Substitutions in a minibinder against WbuC

The target is the cupin fold metalloprotein WbuC from Bacteroidales.

Target sequence: MLLDNEFINSLLDRAKESPRLRQHYDLRNSAADTSQRMLNALLPGTEVAIHRHEETAETVVCLMGKLEEVIYEEVEEGNGQPTFREVSRQLLSPAEGKYGMQIPAGVWHTVHVIEPSVIFEAKDGAYKG

Starting minibinder: QEEKEKKYKMVVSKIKKYKKGGKTYYYAYVPIYRGGKKYASIFLSSKSKDEVKDLISALKEQVSEEEFRDIL

Predicted starting complex, target first:
């Protein structure tokens, strides 16, 4: 299977029909594959919750479009209230020579989509315990 | 056991509330497990408790599928 413009744009077309304004495509050999490898087509307006991957780093490569990876620090207010403070914001845009980034394990982050985008993402296989 | 190790499972936490800027918000931390091990944590927040409940329900549907969805 070739990941060409025709395939990538077809994934974006599916994202346009999705209520979440995004569409993934699993690249694993099977559900038994412990590593996670996928494409995600993302449209402006898609909502991604602030989250972290507990034990796996994430590699993100932007194949098409423009988006921001937003990194947060969780801070406790004086009364124990949760607050997330933005500590960095990284633009991913292949047209601007910004192709990808690494997100360490345990780091709170989200995605803000500026233009229709397709990313490749990979995470380490979880440790089996 | 192999099937358990392939599935994503979430633990529904109690919805709590907090105040920020004079407004009341509702939130939940939602741990996601894969193969019995903590895989991810998701922070859900809204001005409405019902909206947080809806977000949890939507996340449950996504996590119960074998495809990796919404975890970027």
């Amino acid at each position: 299977m070739l990941l060409d413009n025709e395939f990538i744009n077809s994934l974006l077309d599916r994202a346009k029909e999705s209520p979440r304004l995004r569409q993934h495509y699993d690249l694993r050999n099977s559900a038994a594959d412990t590593s996670q490898r996928m494409l995600n087509a993302l449209l402006p307006g898609t909502e991604v919750a602030i989250h972290r991957h507990e034990e796996t780093a994430e590699t993100v490569v932007c194949l098409m479009g423009k988006l921001e990876e937003v990194i947060y620090e969780e801070v406790e207010e004086g009364n124990g209230q949760p607050t997330f403070r933005e500590v960095s914001r990284q633009l991913l845009s292949p047209a601007e020579g910004k192709y990808g980034m690494q997100i360490p394990a345990g780091v709170w982050h989200t995605v803000h989509v500026i233009e229709p985008s397709v990313i490749f993402e990979a995470k380490d296989g979880a440790y089996k315990g | 056991q192999e099937e358990k190790e392939k599935k994503y499972k979430m633990v529904v936490s109690k919805i709590k509330k907090y105040k920020k800027g004079g407004k009341t918000y509702y939130y939940a931390y939602v741990p996601i497990y894969r193969g019995g091990k903590k895989y991810a944590s998701i922070f859900l927040s809204s001005k409405s408790k019902d909206e947080v409940k809806d977000l949890i329900s939507a996340l449950k549907e996504q996590v119960s599928e074998e495809e990796f969805r919404d975890i970027l």

Every structure and outcome here is a computed prediction, not a laboratory measurement.

The first mutant combines R34H in strand 3, K38R in strand 4 and E67G in the C-terminal tail. Binder Arg34 hydrogen-bonds to the backbone of target Asp33 near the like-charged Arg28, Lys38 rests on target Glu54, and Glu67 grazes target His24. The mutant scores level with the starting design, which remains the baseline. His34 moves to target Ala126 and Arg38 stays on Glu54, so any relief of repulsion may be offset by the lost hydrogen bond.

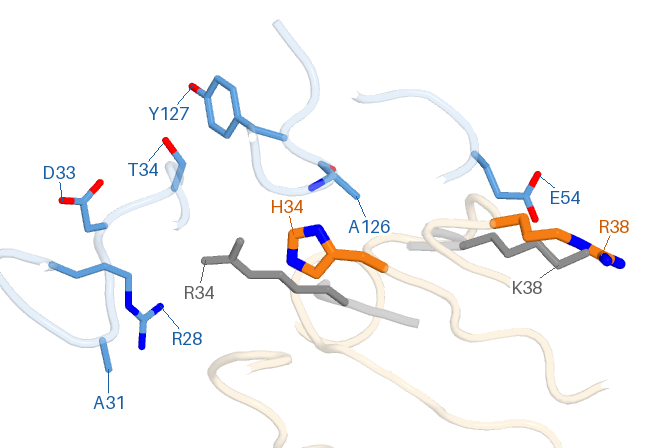
R34H and K38R near target Arg28, Asp33, Glu54 and Ala126, with old side chains gray, new ones orange and target residues blue. The close-ups each come from a single predicted structure, whose polar contacts are dashed; the text follows the consensus of the predictions, so the two can differ.

Next come K6R in helix 1, F43E in strand 4 and I71V in the tail. Lys6 touches target Ala31 and Ala32, and Ile71 touches target His51. Phe43 pairs its backbone with target Ile50 and lies against Pro82 and Phe84. The predicted effect is strongly negative. No reliable binding mode emerges, plausibly because Glu43 puts a charge on a hydrophobic patch, though its effect is not isolated.

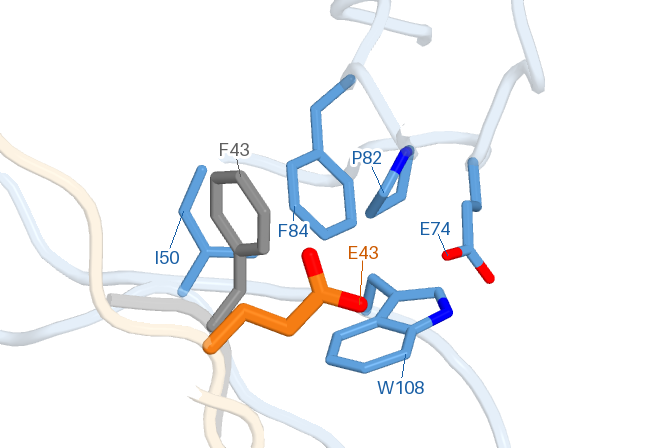
F43E beside target Ile50, Pro82 and Phe84.

R34K is joined by Y39F in strand 4 and Q62S in helix 2. Arg34 and Tyr39 hydrogen-bond to target Asp33 and Gln36 respectively, and Gln62 leans on target Arg20. The calculation is indifferent. Both bonds disappear, but Phe39 retains its backbone pairing with target Glu54, suggesting that the main chain matters more here than the hydroxyl.

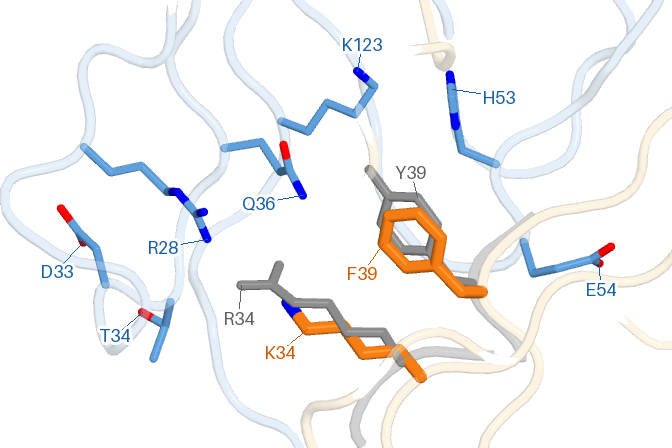
Y39F and R34K with target Arg28, Asp33, Gln36 and Glu54.

A40M enlarges a strand 4 alanine that only brushes target Arg52, His53 and Glu54. This substitution is expected to help and enters the baseline. Met40 lies against target His53, and its flexible, nonpolar side chain probably fills space that alanine leaves empty. Binder Lys37 loses its salt bridge to target Glu55, while Arg34 no longer crowds target Arg28.

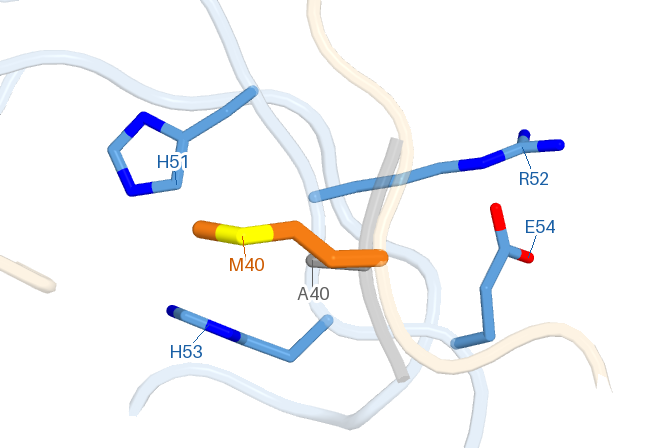
A40M alongside target His51, Arg52, His53 and Glu54.

K38E and Y39F alter two neighbors of target Glu54, while L72D replaces the terminal leucine, which nestles among target Asn40, Leu42 and Val48 and bonds to His51 through its backbone. This mutant scores far below the baseline. Glu38 now faces target Glu54, Asp72 approaches target Glu121, and position 39 loses its backbone pairing. Since Y39F was tolerated earlier, repulsion between acids and lost leucine packing are the likelier causes.

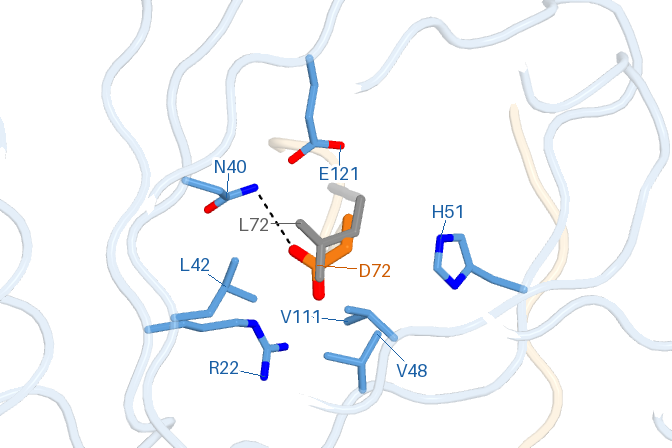
L72D among target Asn40, Leu42, Val48, His51 and Glu121.

S45V in strand 4 accompanies D70N and I71D in the tail. Ser45 has no lasting partner, Asp70 binds target Arg20 and His24, and Ile71 skims target His53 and Lys123. The predicted effect is neutral, and the baseline stands. Asn70 now hydrogen-bonds to target His53 and Lys123, and Asp71 to target Asn40, apparently an even exchange of polar contacts.

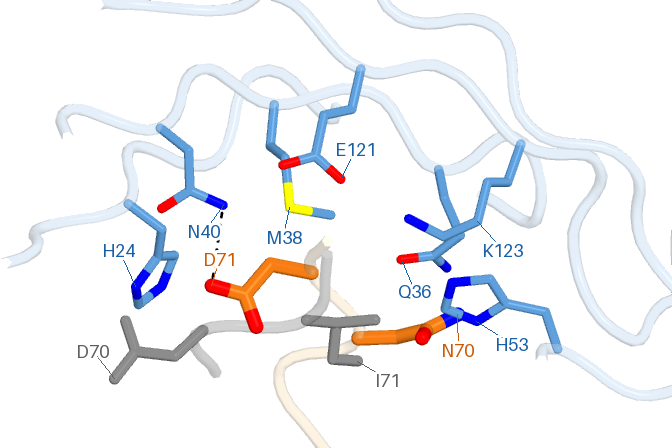
I71D and D70N with target Met38, Asn40, His53 and Lys123.

Another mutant carries S41R and L44V in strand 4, plus L72H. Ser41 pairs with the backbone of target Arg52, hydrogen-bonds to Glu54 and touches Trp108. Leu44 hardly reaches target Ala49, and Leu72 sits against target Leu42 and Val48. It scores alongside the baseline and is not kept. Arg41 forms a salt bridge with target Glu54 but nears Arg52, while His72 bonds to target Glu58, Glu69 and Glu121. Gains and losses may cancel.

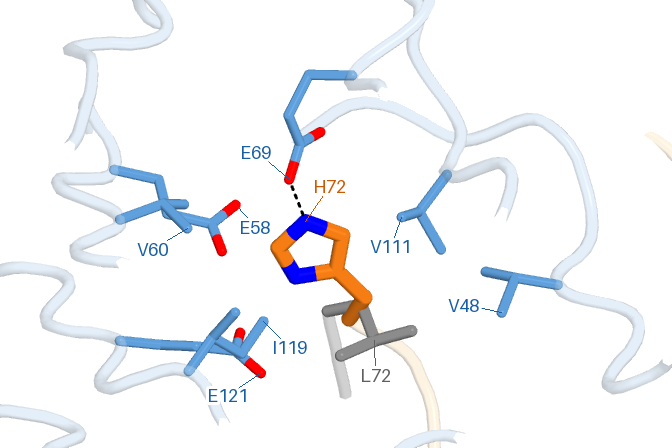
L72H among target Glu58, Val60, Glu69, Val111, Ile119 and Glu121.

Y29M in strand 3, Y39V and F43Y change the aromatic residues of the sheet. Tyr29 bonds to target Glu74 and contacts Pro82, Phe84 and Trp108, while Tyr39 pairs with target Glu54 and Phe43 rests on target Phe84. The calculation favors the set, which becomes the baseline. Met29 keeps the hydrophobic contacts without Glu74, Val39 preserves the pairing, and Tyr43 adds packing against target Ile50. A closer fit or valine's preference for strands could be responsible.

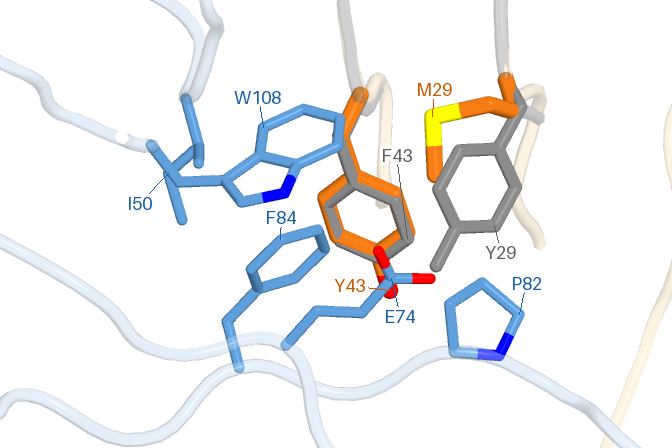
Y29M and F43Y by target Ile50, Glu74, Pro82, Phe84 and Trp108.

M40A, Y43A and the tail substitution R69Y replace side chains that touch, in turn, target His53, the Ile50 and Phe84 pair, and His24. Together they are expected to hurt. Tyr69 adds target Met38, but Ala40 scarcely reaches His53. Although Ala43 keeps its partners, binder Met29 leaves target Pro82 and Phe84. Thinner packing along the sheet is the likely cost, consistent with the earlier A40M result.

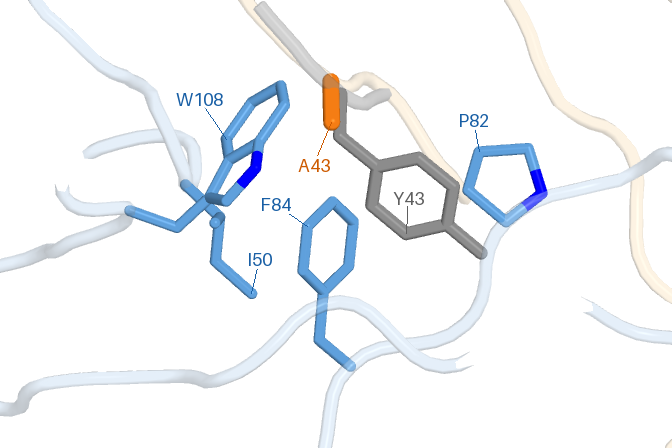
Y43A facing target Ile50, Pro82, Phe84 and Trp108.

E5V in helix 1 comes with S41F and R69Q. Glu5 makes no regular contact, Ser41 hydrogen-bonds to target Glu54, and Arg69 lies on target His24. The mutant is disfavored by the calculation. Phe41 packs against target Arg52 and Trp108 but, unlike serine or arginine, offers Glu54 no polar partner. That may explain the decline, as may the departure of Gln69 from His24.

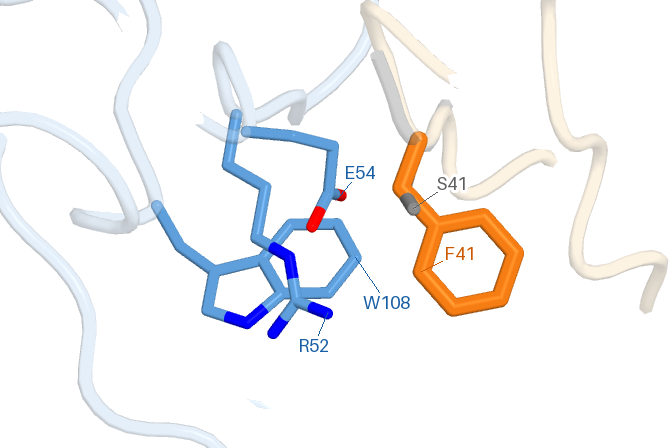
S41F next to target Arg52, Glu54 and Trp108.

P31A in strand 3 is combined with K60R and Q62E in helix 2. Of the original residues, only Gln62 touches the target, at Arg20. No net change is predicted, so the baseline stays. The binder shifts, leaving none of the new side chains in stable contact. Its Glu3 gains a salt bridge to target Arg28, perhaps compensating as Met29 slips off target Pro82 and Phe84.

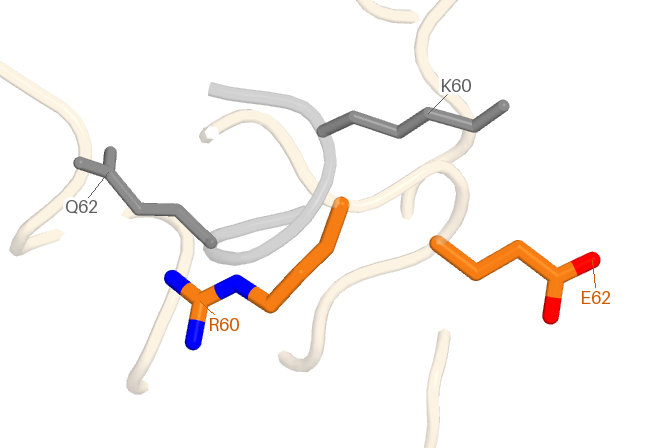
Q62E and K60R, with the old binder laid onto the new pose and no target residue near enough to draw.

Q62E, D70N and I71D now appear together. In the baseline, Gln62 rests on target Arg20, Asp70 forms a salt bridge with target Lys123, and Ile71 makes only glancing contact. The predicted effect is positive, and all three are carried forward. Glu62 forms a salt bridge with Arg20, Asn70 bonds to target His53 and Lys123, and Asp71 meets target Met38 and Asn40 despite nearby Glu121. Each appeared earlier in a neutral mutant, so the benefit seems to depend on their combination or the surrounding sequence.

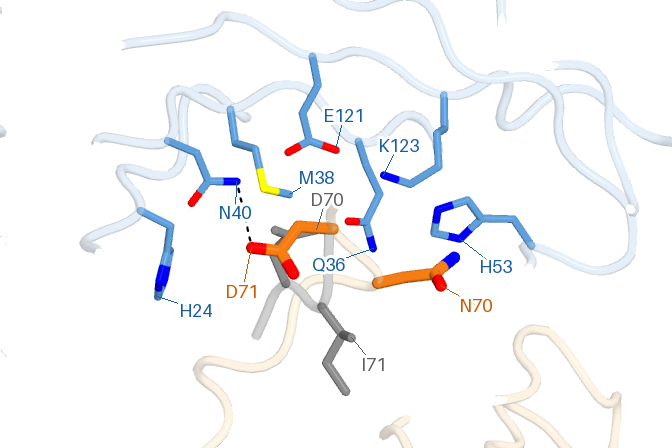
I71D and D70N amid target Met38, Asn40, His53, Glu121 and Lys123.

K7R and S13T change loop residues without consistent target contacts, while K37R changes a strand 4 lysine that is again paired with target Glu55. This mutant scores above the baseline and replaces it. Arg37 holds the same salt bridge and the loop residues remain unengaged, so the contacts do not explain the gain.

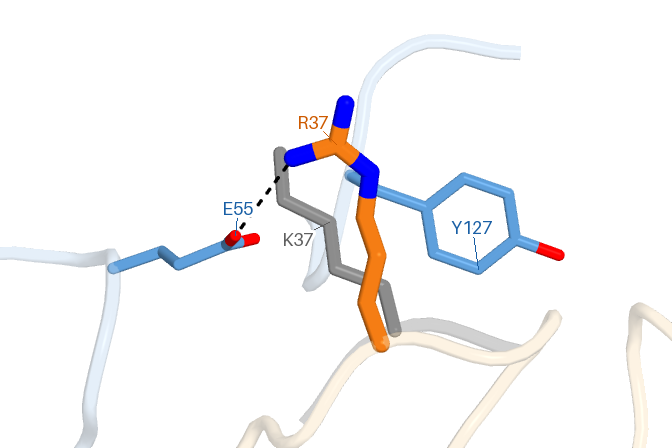
K37R near target Glu55 and Tyr127.

E62W, on its own, replaces the helix 2 glutamate that pairs with target Arg20. It is expected to hurt. Trp62 lies against the arginine but cannot form a salt bridge, suggesting that a complementary charge is worth more here than a large aromatic surface.

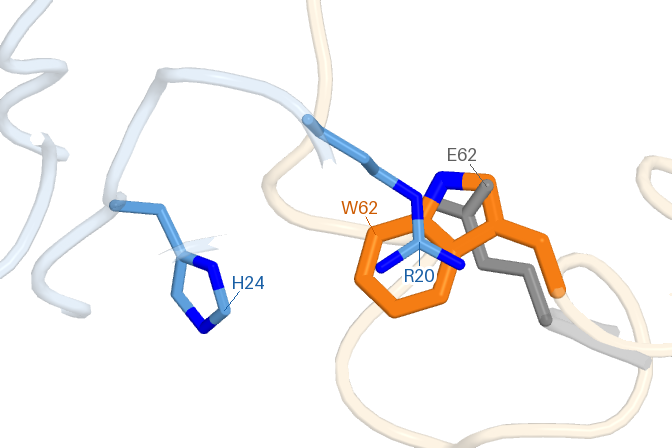
E62W with target Arg20 and His24.

K38Y exchanges a lysine that touches target Glu54 close to the like-charged Arg52. The mutant scores below the baseline. Tyr38 keeps the packing and adds a hydrogen bond to Glu54, so the contacts offer no clear reason. A positive charge beside that acid may matter, which would fit the earlier mutants containing Arg38 and Glu38.

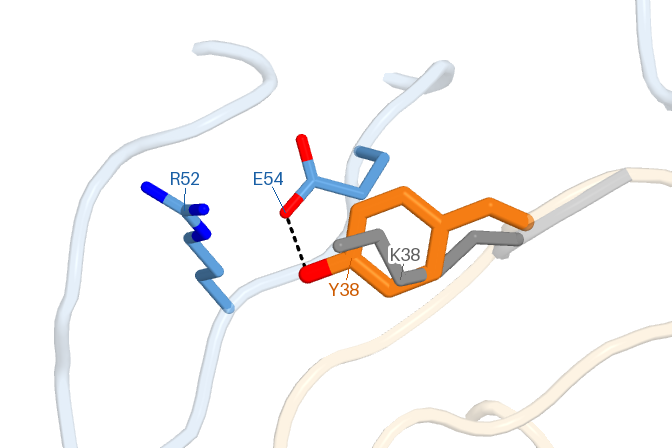
K38Y beside target Arg52 and Glu54.

Y18G removes a strand 2 side chain that rests on target Gln81. The calculation shows no preference, and Tyr18 is retained. Gly18 has little contact, but binder Lys19 and Tyr25 pick up hydrogen bonds to Gln81, which may make up for the missing ring.

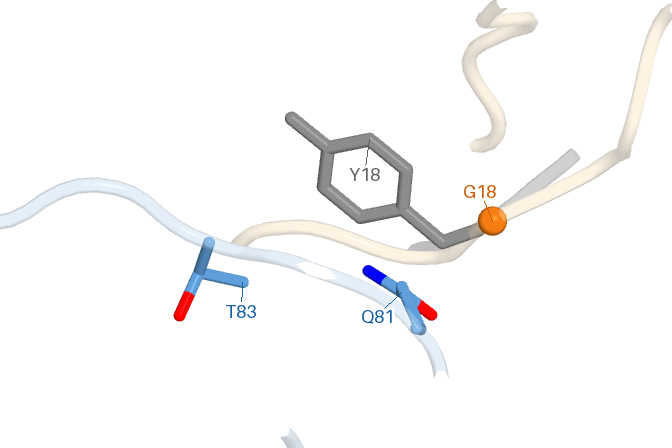
Y18G near target Gln81 and Thr83.

The best design overall carries K7R, S13T, Y29M, K37R, Y39V, A40M, F43Y, Q62E, D70N and I71D. It scores far above the starting design, and its interface is predicted with confidence.

Final sequence: QEEKEKRYKMVVTKIKKYKKGGKTYYYAMVPIYRGGRKVMSIYLSSKSKDEVKDLISALKEEVSEEEFRNDL

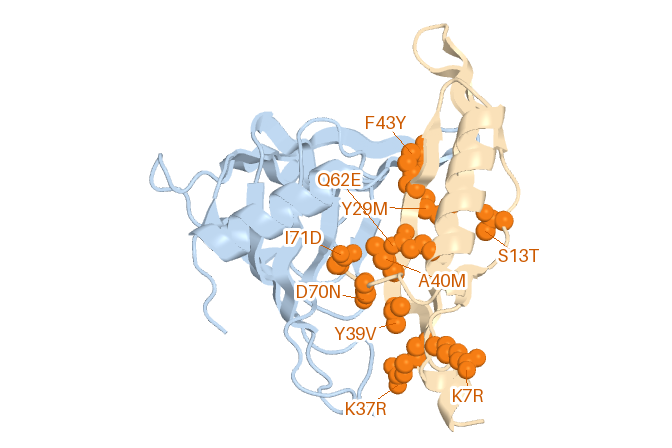
The final complex, with the target pale blue, the binder pale orange and side chains that differ from the start as orange spheres.

The predictions favor a binder whose strand 4 pairs through the backbones of positions 39, 41 and 43 with target Glu54, Arg52 and Ile50. Along that strand, methionine at 40, covering target His51 and His53, is the only gain isolated to one substitution. Valine suffices at 39, position 41 seems to need a polar partner for target Glu54, and positive residues suit 37 and 38, opposite target Glu55 and Glu54. Sizeable, mostly nonpolar side chains such as Met29 and Tyr43 suit the target patch of Ile50, Pro82, Phe84 and Trp108.

Beyond the sheet, the calculations favor Glu62 against target Arg20, together with a tail in which Asn70 and Asp71 supply hydrogen bonds, Arg69 rests on target His24, and Leu72 reaches target Leu42 and Val48. Histidine is tolerated at 72. Tyrosine at 38 and tryptophan at 62 are each disfavored. Acids at 38, 43 or 72, alanine at 43 and phenylalanine at 41 also look best avoided, although that evidence comes from mutants with several substitutions.